An antibody Fv against a bacterial family 2 glycosyltransferase

The starting design was an antibody Fv that sat across a helix and a neighbouring loop of a bacterial glycosyltransferase family 2 protein. Every structure and binding effect described here was computed by predicting the complex and assessing its interface, not measured.

Target: MDKKTVSLIIPCYNEENNIRFACQEISQVCSKLHHKYEFEALFVDDGSTDNTVLEITQLKKKHPNIELIEFSKNFGKEIATTAGIHNCQGDCCVIIDADMQYPIEKLPEFLDKWEQGNEVVVGIRDKKRQIIL

Starting design: VH: DVQLQESGPSLVKPSQTLSLTCSVTGDSIEGQLWSWIRKFPGNRLEYMGFVFDSDDTYYNPSLKSRISITRDTSKNQYYLDLNSVTTEDTATYYCANLMAGYWGQGTLVTVSA VL: DIVLTQSPATLSVTPGNSVSLSCRASQSVDIRLHWYQQKSHESPRLLIKYSDMKESGIPSRFSGSGSGTDFTLSINSVETEDFGMYFCQQSYNPSRTFGGGTKLEIK

The predicted pose of the binder on its target:
């Protein structure tokens, strides 16, 4: 009953080739953590023009913990991320790019930091900064 | 301690189906991606495919009409079926979870009349 | 399909010297390139994930680098137990192809 919920926020724009792989990689890491956390995944489609929404819709059929927010047009990654943060229900939010440039295998380390009282934990890559709450 | 172990025949005749089992101990196979890889004489590795869920699979296009990879979560096992084998299918077959770095010991399967 | 070309095919080295093994992808695989070692009669051993993330228990003399299409596995001060086959492998798409391998052998 005391398991915390972690919300995974996945902003997407024209990522049709990455949606299935993102789900597979996320699932593998999350399955190792299921004794400690519950996970929900919130995909935020930023007005994709390819099959991104179709791929996410297929995932939702198999996974009741996946939700989708679909924009009518492209508004940019910051707006999509913000919409995800405002609509997630977890005790913390983790922003994950759909192209999985940041190794999701770092997730346990960040969640440990969060559990130790850090309210914002940041993963940094050469080209990208991601914020984990 | 997660362990993977291949089992099945070491000799298969041409035109038959090669069937292998990978038994996984120490952890559940659910939520993980499970692969088959083979090594030919001459040290060439070929990725054969994976199963993630019962309906989420990938098969190498060079094998796609002959290969099936399935799993049984109640037995904590996953399987390889390779139909219509020829001598070119002689190889050491490995089951693996590539992301976790877990590999079975490998099993040599010889296809010979 | 993504083709991984490893060079050289064979690398002869005296223990104590350092070496670099190359893996070139036919298209960008971003950082989703992994390195394996396989000694005779053993299963492949994962050394490095995601270009530069060394696995637990792998000696400090191993390191990886690169992104996109060009990747390098470096071994500083090769030891006798390091001889064997080295493979790169991509996970950028489902084909998860392996390179042809580099044989590291004693000079």

Residues are numbered sequentially along each chain, not by an antibody scheme. Heavy-chain Gln32, Leu33, Phe50 and Phe52 covered the target helix around Gln24, Ser27 and Gln28, while heavy-chain Asp55 and Asp56 paired with target Lys62 and Arg20. Light-chain Ile31, Tyr50 and Met53 gathered around target Pro103, and light-chain Arg32 and Lys49 formed salt bridges to target Glu25 and Glu105. This design was the first incumbent, the best so far, from which each mutant was made and against which it was judged.

Heavy-chain L33I with light-chain S51A+N93T ranked worse. Heavy-chain Leu33 had rested against target Gln24 and made a backbone hydrogen bond to Gln28, whereas neither light-chain residue had a steady contact. The mutant could not be placed reliably, leaving the cause unresolved.

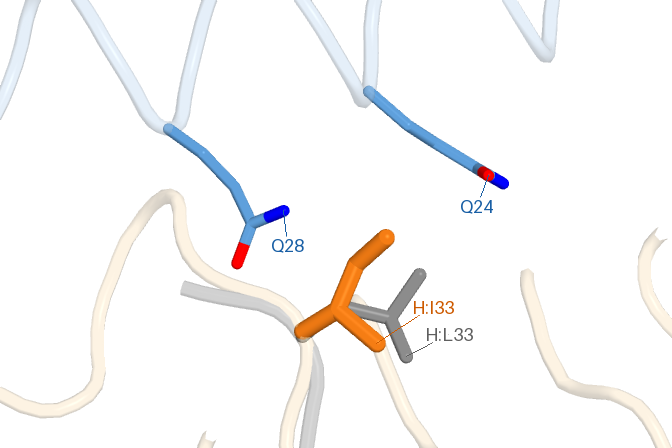
Heavy-chain L33I is shown with the old side chain in gray, the new one in orange, and target Gln24 and Gln28 in blue. These views use one predicted model apiece and draw its polar contacts as dashes; the discussion ignores those that don't recur across predictions.

Light-chain Y50R+R96L was predicted to be severely damaging. Tyr50 had lain against target Pro103 and Glu105, while Arg96 only grazed target Phe21 and Gln24. No dependable pose emerged, but aromatic rings pack well on proline, so losing the tyrosine may have contributed.

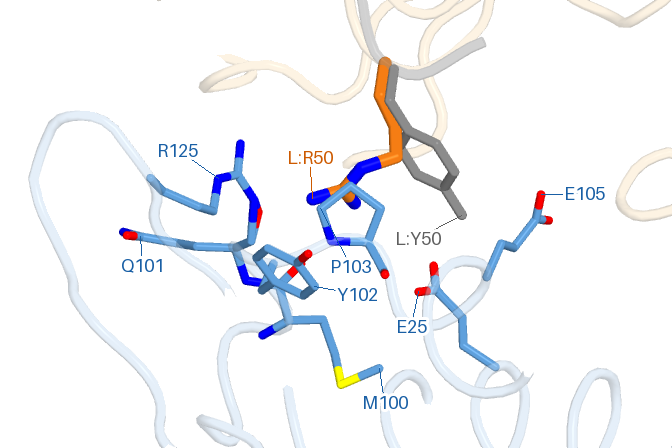
Light-chain Y50R is laid onto the incumbent's pose near target Pro103, Glu105 and Arg125.

Heavy-chain D55T+N97E scored far below the incumbent. It removed the acid paired with target Lys62 and introduced another at a position bordering target Gln28. Either shift of charge could have been costly, and the mutant's placement was too uncertain to distinguish them.

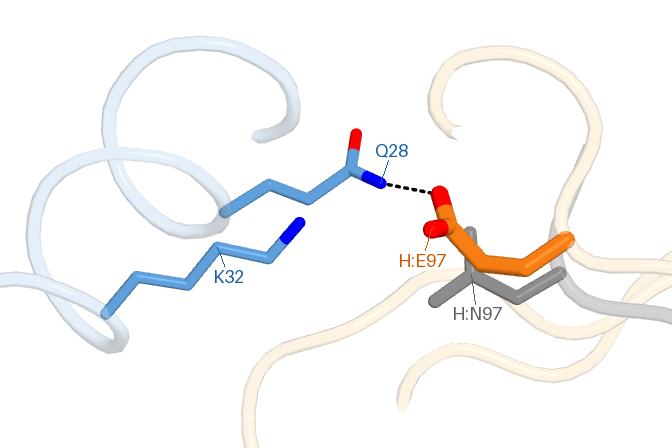
Heavy-chain N97E is shown with target Gln28 and Lys32.

Heavy-chain L33K+D56E with light-chain I31L ranked much worse. All the replaced residues had engaged the target: Leu33 at Gln24 and Gln28, Asp56 at Arg20 and Gln24, and Ile31 at Pro103. Burying a charge where leucine had packed was a plausible penalty, though there was no trustworthy pose to confirm it.

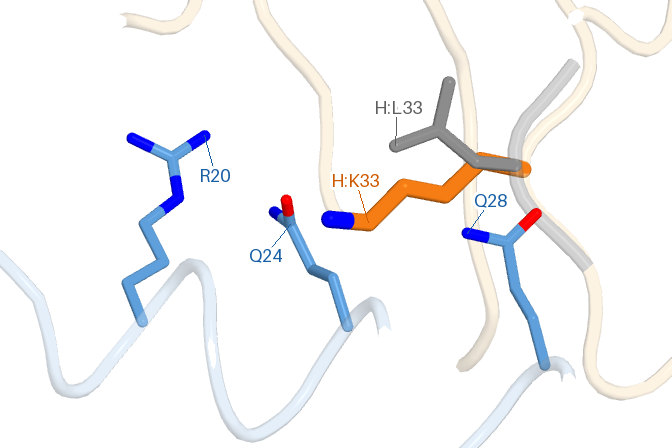
Heavy-chain L33K is superimposed on the incumbent's pose beside target Arg20, Gln24 and Gln28.

Heavy-chain A100E with light-chain D30K was predicted to be advantageous, and this mutant became the incumbent. Light-chain Asp30 had merely brushed target Gln101, whereas lysine lay against it and formed a salt bridge with target Asp99. Heavy-chain Glu100 just reached target Lys32, where alanine had made no steady contact. Both changes complemented nearby target charges; the lysine made the clearer contacts, but its share was not isolated.

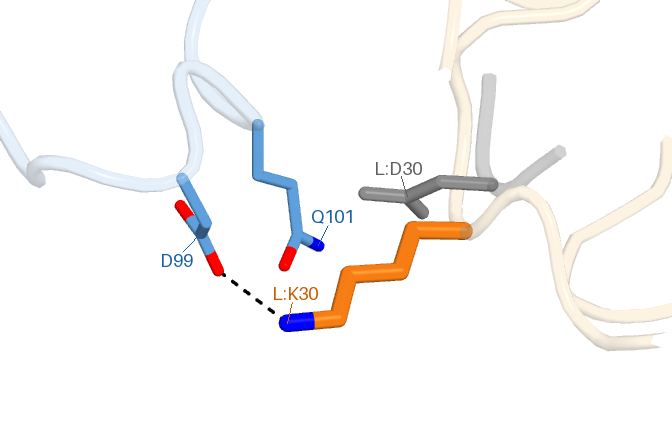
Light-chain D30K is shown with target Asp99 and Gln101.

Heavy-chain L33N with light-chain D52P+Y92H scored below the new incumbent. Heavy-chain Asn33 kept the backbone bond to target Gln28 but traded packing on it for a hydrogen bond to Gln24. Light-chain Pro52 gave up the aspartate's salt bridge to target Arg125, and light-chain His92 stayed as peripheral as the tyrosine. The added hydrogen bonding apparently did not repay the losses.

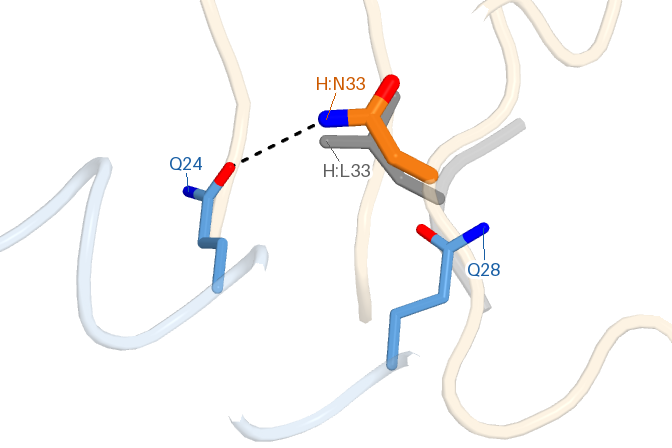
Heavy-chain L33N appears beside target Gln24 and Gln28.

Heavy-chain G31N+M99F was predicted to be tolerated, ranking about level, and was not carried forward. Asn31 leaned on target Ser31 in place of glycine's backbone hydrogen bond. Phe99 kept methionine's packing against target Gln28 and Glu105 while exchanging Glu25 for Val29, suggesting room for either large nonpolar side chain.

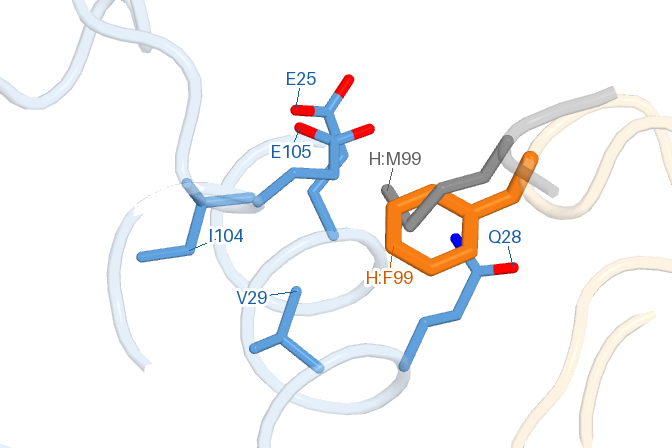
Heavy-chain M99F is shown among target Glu25, Gln28, Val29, Ile104 and Glu105.

With light-chain R32H+Y50W, the design ranked worse. His32 hydrogen-bonded to the target backbone at Asp99 and Met100 but lacked arginine's salt bridge to Glu25. Trp50 preserved the tyrosine's contacts and added a backbone hydrogen bond to target Arg125. The shorter, largely neutral histidine was therefore the likelier liability, even though light-chain Arg96 took over the pairing with Glu25.

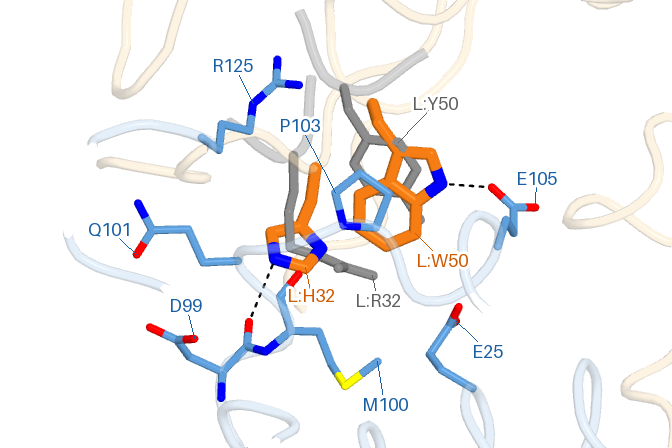
Light-chain R32H+Y50W is shown with target Glu25, Asp99, Met100, Pro103, Glu105 and Arg125.

Light-chain Y50D+D52Y+S91E scored far below the incumbent. It removed the ring lying on target Pro103 and Glu105, removed the acid paired with target Arg125, and put a charge near target Phe21. The complex could not be modelled with confidence, but the new carboxylates may have been repelled by target Glu25 and Glu105.

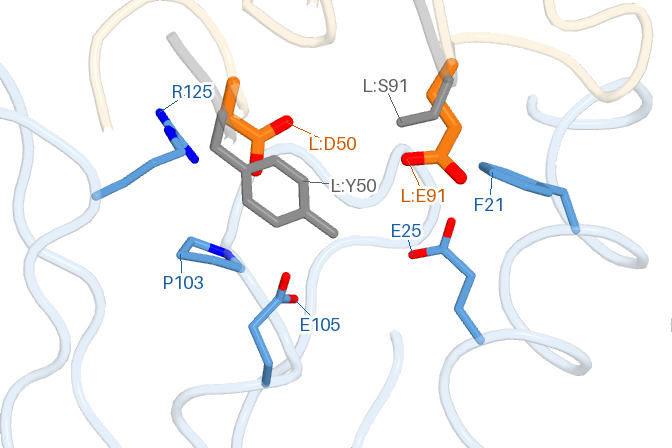
Light-chain Y50D+S91E appears with target Phe21, Glu25, Pro103, Glu105 and Arg125.

Heavy-chain G31N+L33I ranked better and became the incumbent. Ile33 retained the backbone bond to target Gln28 while shifting its packing from that residue to Gln24 and Glu25. Asn31 lost glycine's bond to target Ser31 and only skimmed the helix. Nearby, heavy-chain Asn97 gained a hydrogen bond to target Gln28 as heavy-chain Gln32 lost its hydrogen bonds. Isoleucine's branched shape may have suited the helix, yet each change had already appeared in a mutant that brought no gain, so any benefit seemed to depend on the accompanying residues.

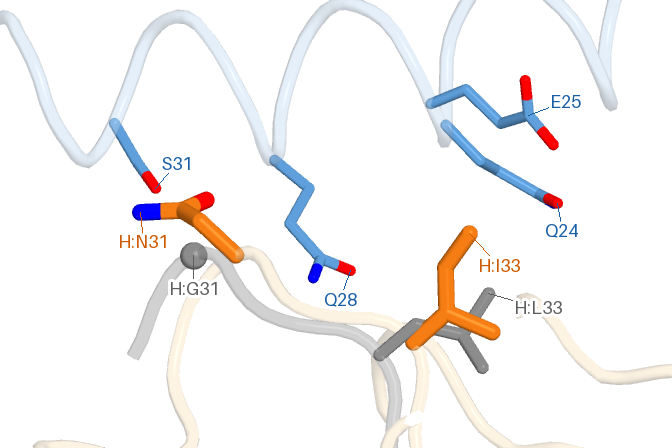
Heavy-chain G31N+L33I is shown with target Gln24, Glu25, Gln28 and Ser31.

Heavy-chain F52I with light-chain S51R was predicted to be damaging. Heavy-chain Phe52 had spanned target Gln24 and Ser27, roughly a helical turn apart, but isoleucine reached only Gln24. Light-chain position 51 had no steady contact before or after, making the lost aromatic surface the more probable cause.

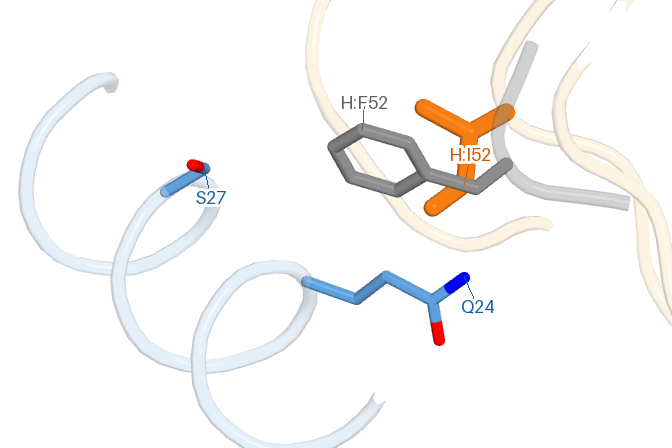
Heavy-chain F52I appears beside target Gln24 and Ser27.

Heavy-chain I29L+S54P scored above the incumbent and replaced it. Neither position touched the target consistently, before or after, so direct contacts did not explain the gain. However, heavy-chain Asn31 acquired a backbone-to-backbone hydrogen bond with target Gln28, and heavy-chain Gln32 also bonded to that residue. The changes may have adjusted the loops that presented these groups.

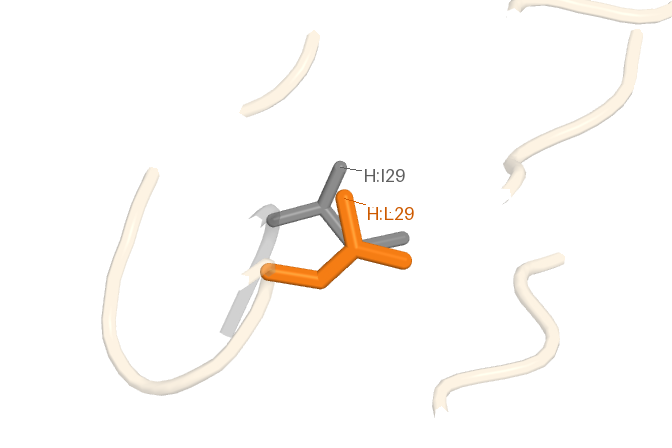
Heavy-chain I29L is shown with no target residue near enough to draw.

Heavy-chain E100D with light-chain Y92M+S95L ranked better, and all these changes were kept. Heavy-chain Glu100 had simply rested against target Lys32; the shorter aspartate formed a salt bridge with it and a hydrogen bond to target Gln28. Light-chain position 92 remained marginal to target Phe21, and position 95 still had no steady contact. Better placement of the carboxylate plausibly outweighed both its closeness to target Glu105 and the loss of a bridge between light-chain Arg96 and target Glu25.

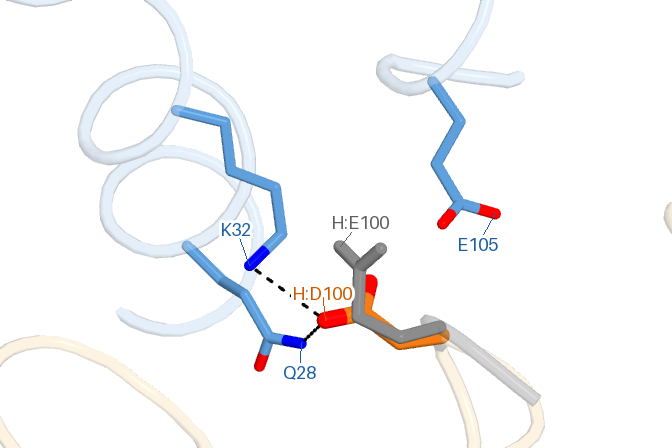
Heavy-chain E100D is shown with target Gln28, Lys32 and Glu105.

Heavy-chain N31T with light-chain K49H scored below the incumbent. Heavy-chain Thr31 bonded to target Ser31 instead of the Gln28 backbone. Light-chain Lys49, a framework residue, had packed against target Glu105 and paired with its charge, whereas histidine scarcely reached it. Either loss could have accounted for the decline.

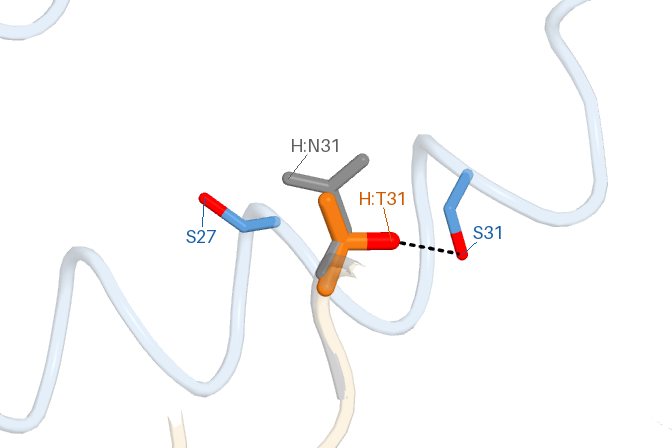
Heavy-chain N31T appears beside target Ser27 and Ser31.

The best design overall carried heavy-chain I29L+G31N+L33I+S54P+A100D and light-chain D30K+Y92M+S95L. It ranked far better than the start, and its interface was predicted with confidence.

Final design: VH: DVQLQESGPSLVKPSQTLSLTCSVTGDSLENQIWSWIRKFPGNRLEYMGFVFDPDDTYYNPSLKSRISITRDTSKNQYYLDLNSVTTEDTATYYCANLMDGYWGQGTLVTVSA VL: DIVLTQSPATLSVTPGNSVSLSCRASQSVKIRLHWYQQKSHESPRLLIKYSDMKESGIPSRFSGSGSGTDFTLSINSVETEDFGMYFCQQSMNPLRTFGGGTKLEIK

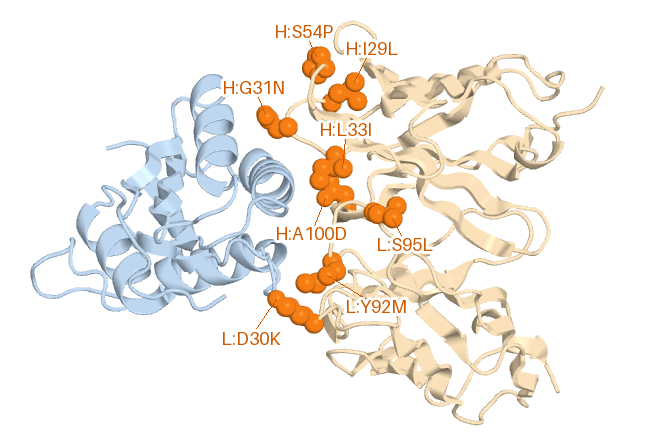
The final complex is shown with the target in pale blue, the binder in pale orange, and side chains that differ from the start as orange spheres.

Along the target helix, the predictions favored nonpolar packing bordered by well-placed polar groups. Heavy-chain Ile33, Phe50 and Phe52 covered the surface around target Gln24, with a large nonpolar residue at heavy-chain position 99 beside them. Target Gln28 was a hydrogen-bonding hub for heavy-chain Asn97, Asp100 and the backbone at positions 31 and 33. Heavy-chain aspartates met the basic residues, Asp56 pairing with target Arg20, and Asp27 and Asp100 with target Lys32.

On the light chain, the predictions favored long, positive side chains at positions 30, 32 and 49, facing target Asp99, Glu25 and Glu105 respectively. Light-chain Tyr50, flanked by Ile31 and Met53, covered target Pro103, while light-chain Pro94 and Arg96 lay against target Phe21. The poorer mutants argued against polar or charged residues at heavy-chain position 33, loss of the ring at heavy-chain 52 or light-chain 50, histidine at light-chain 32 or 49, and new light-chain acids facing the target's glutamates. Because every mutant combined changes, these preferences remained inferences about individual positions.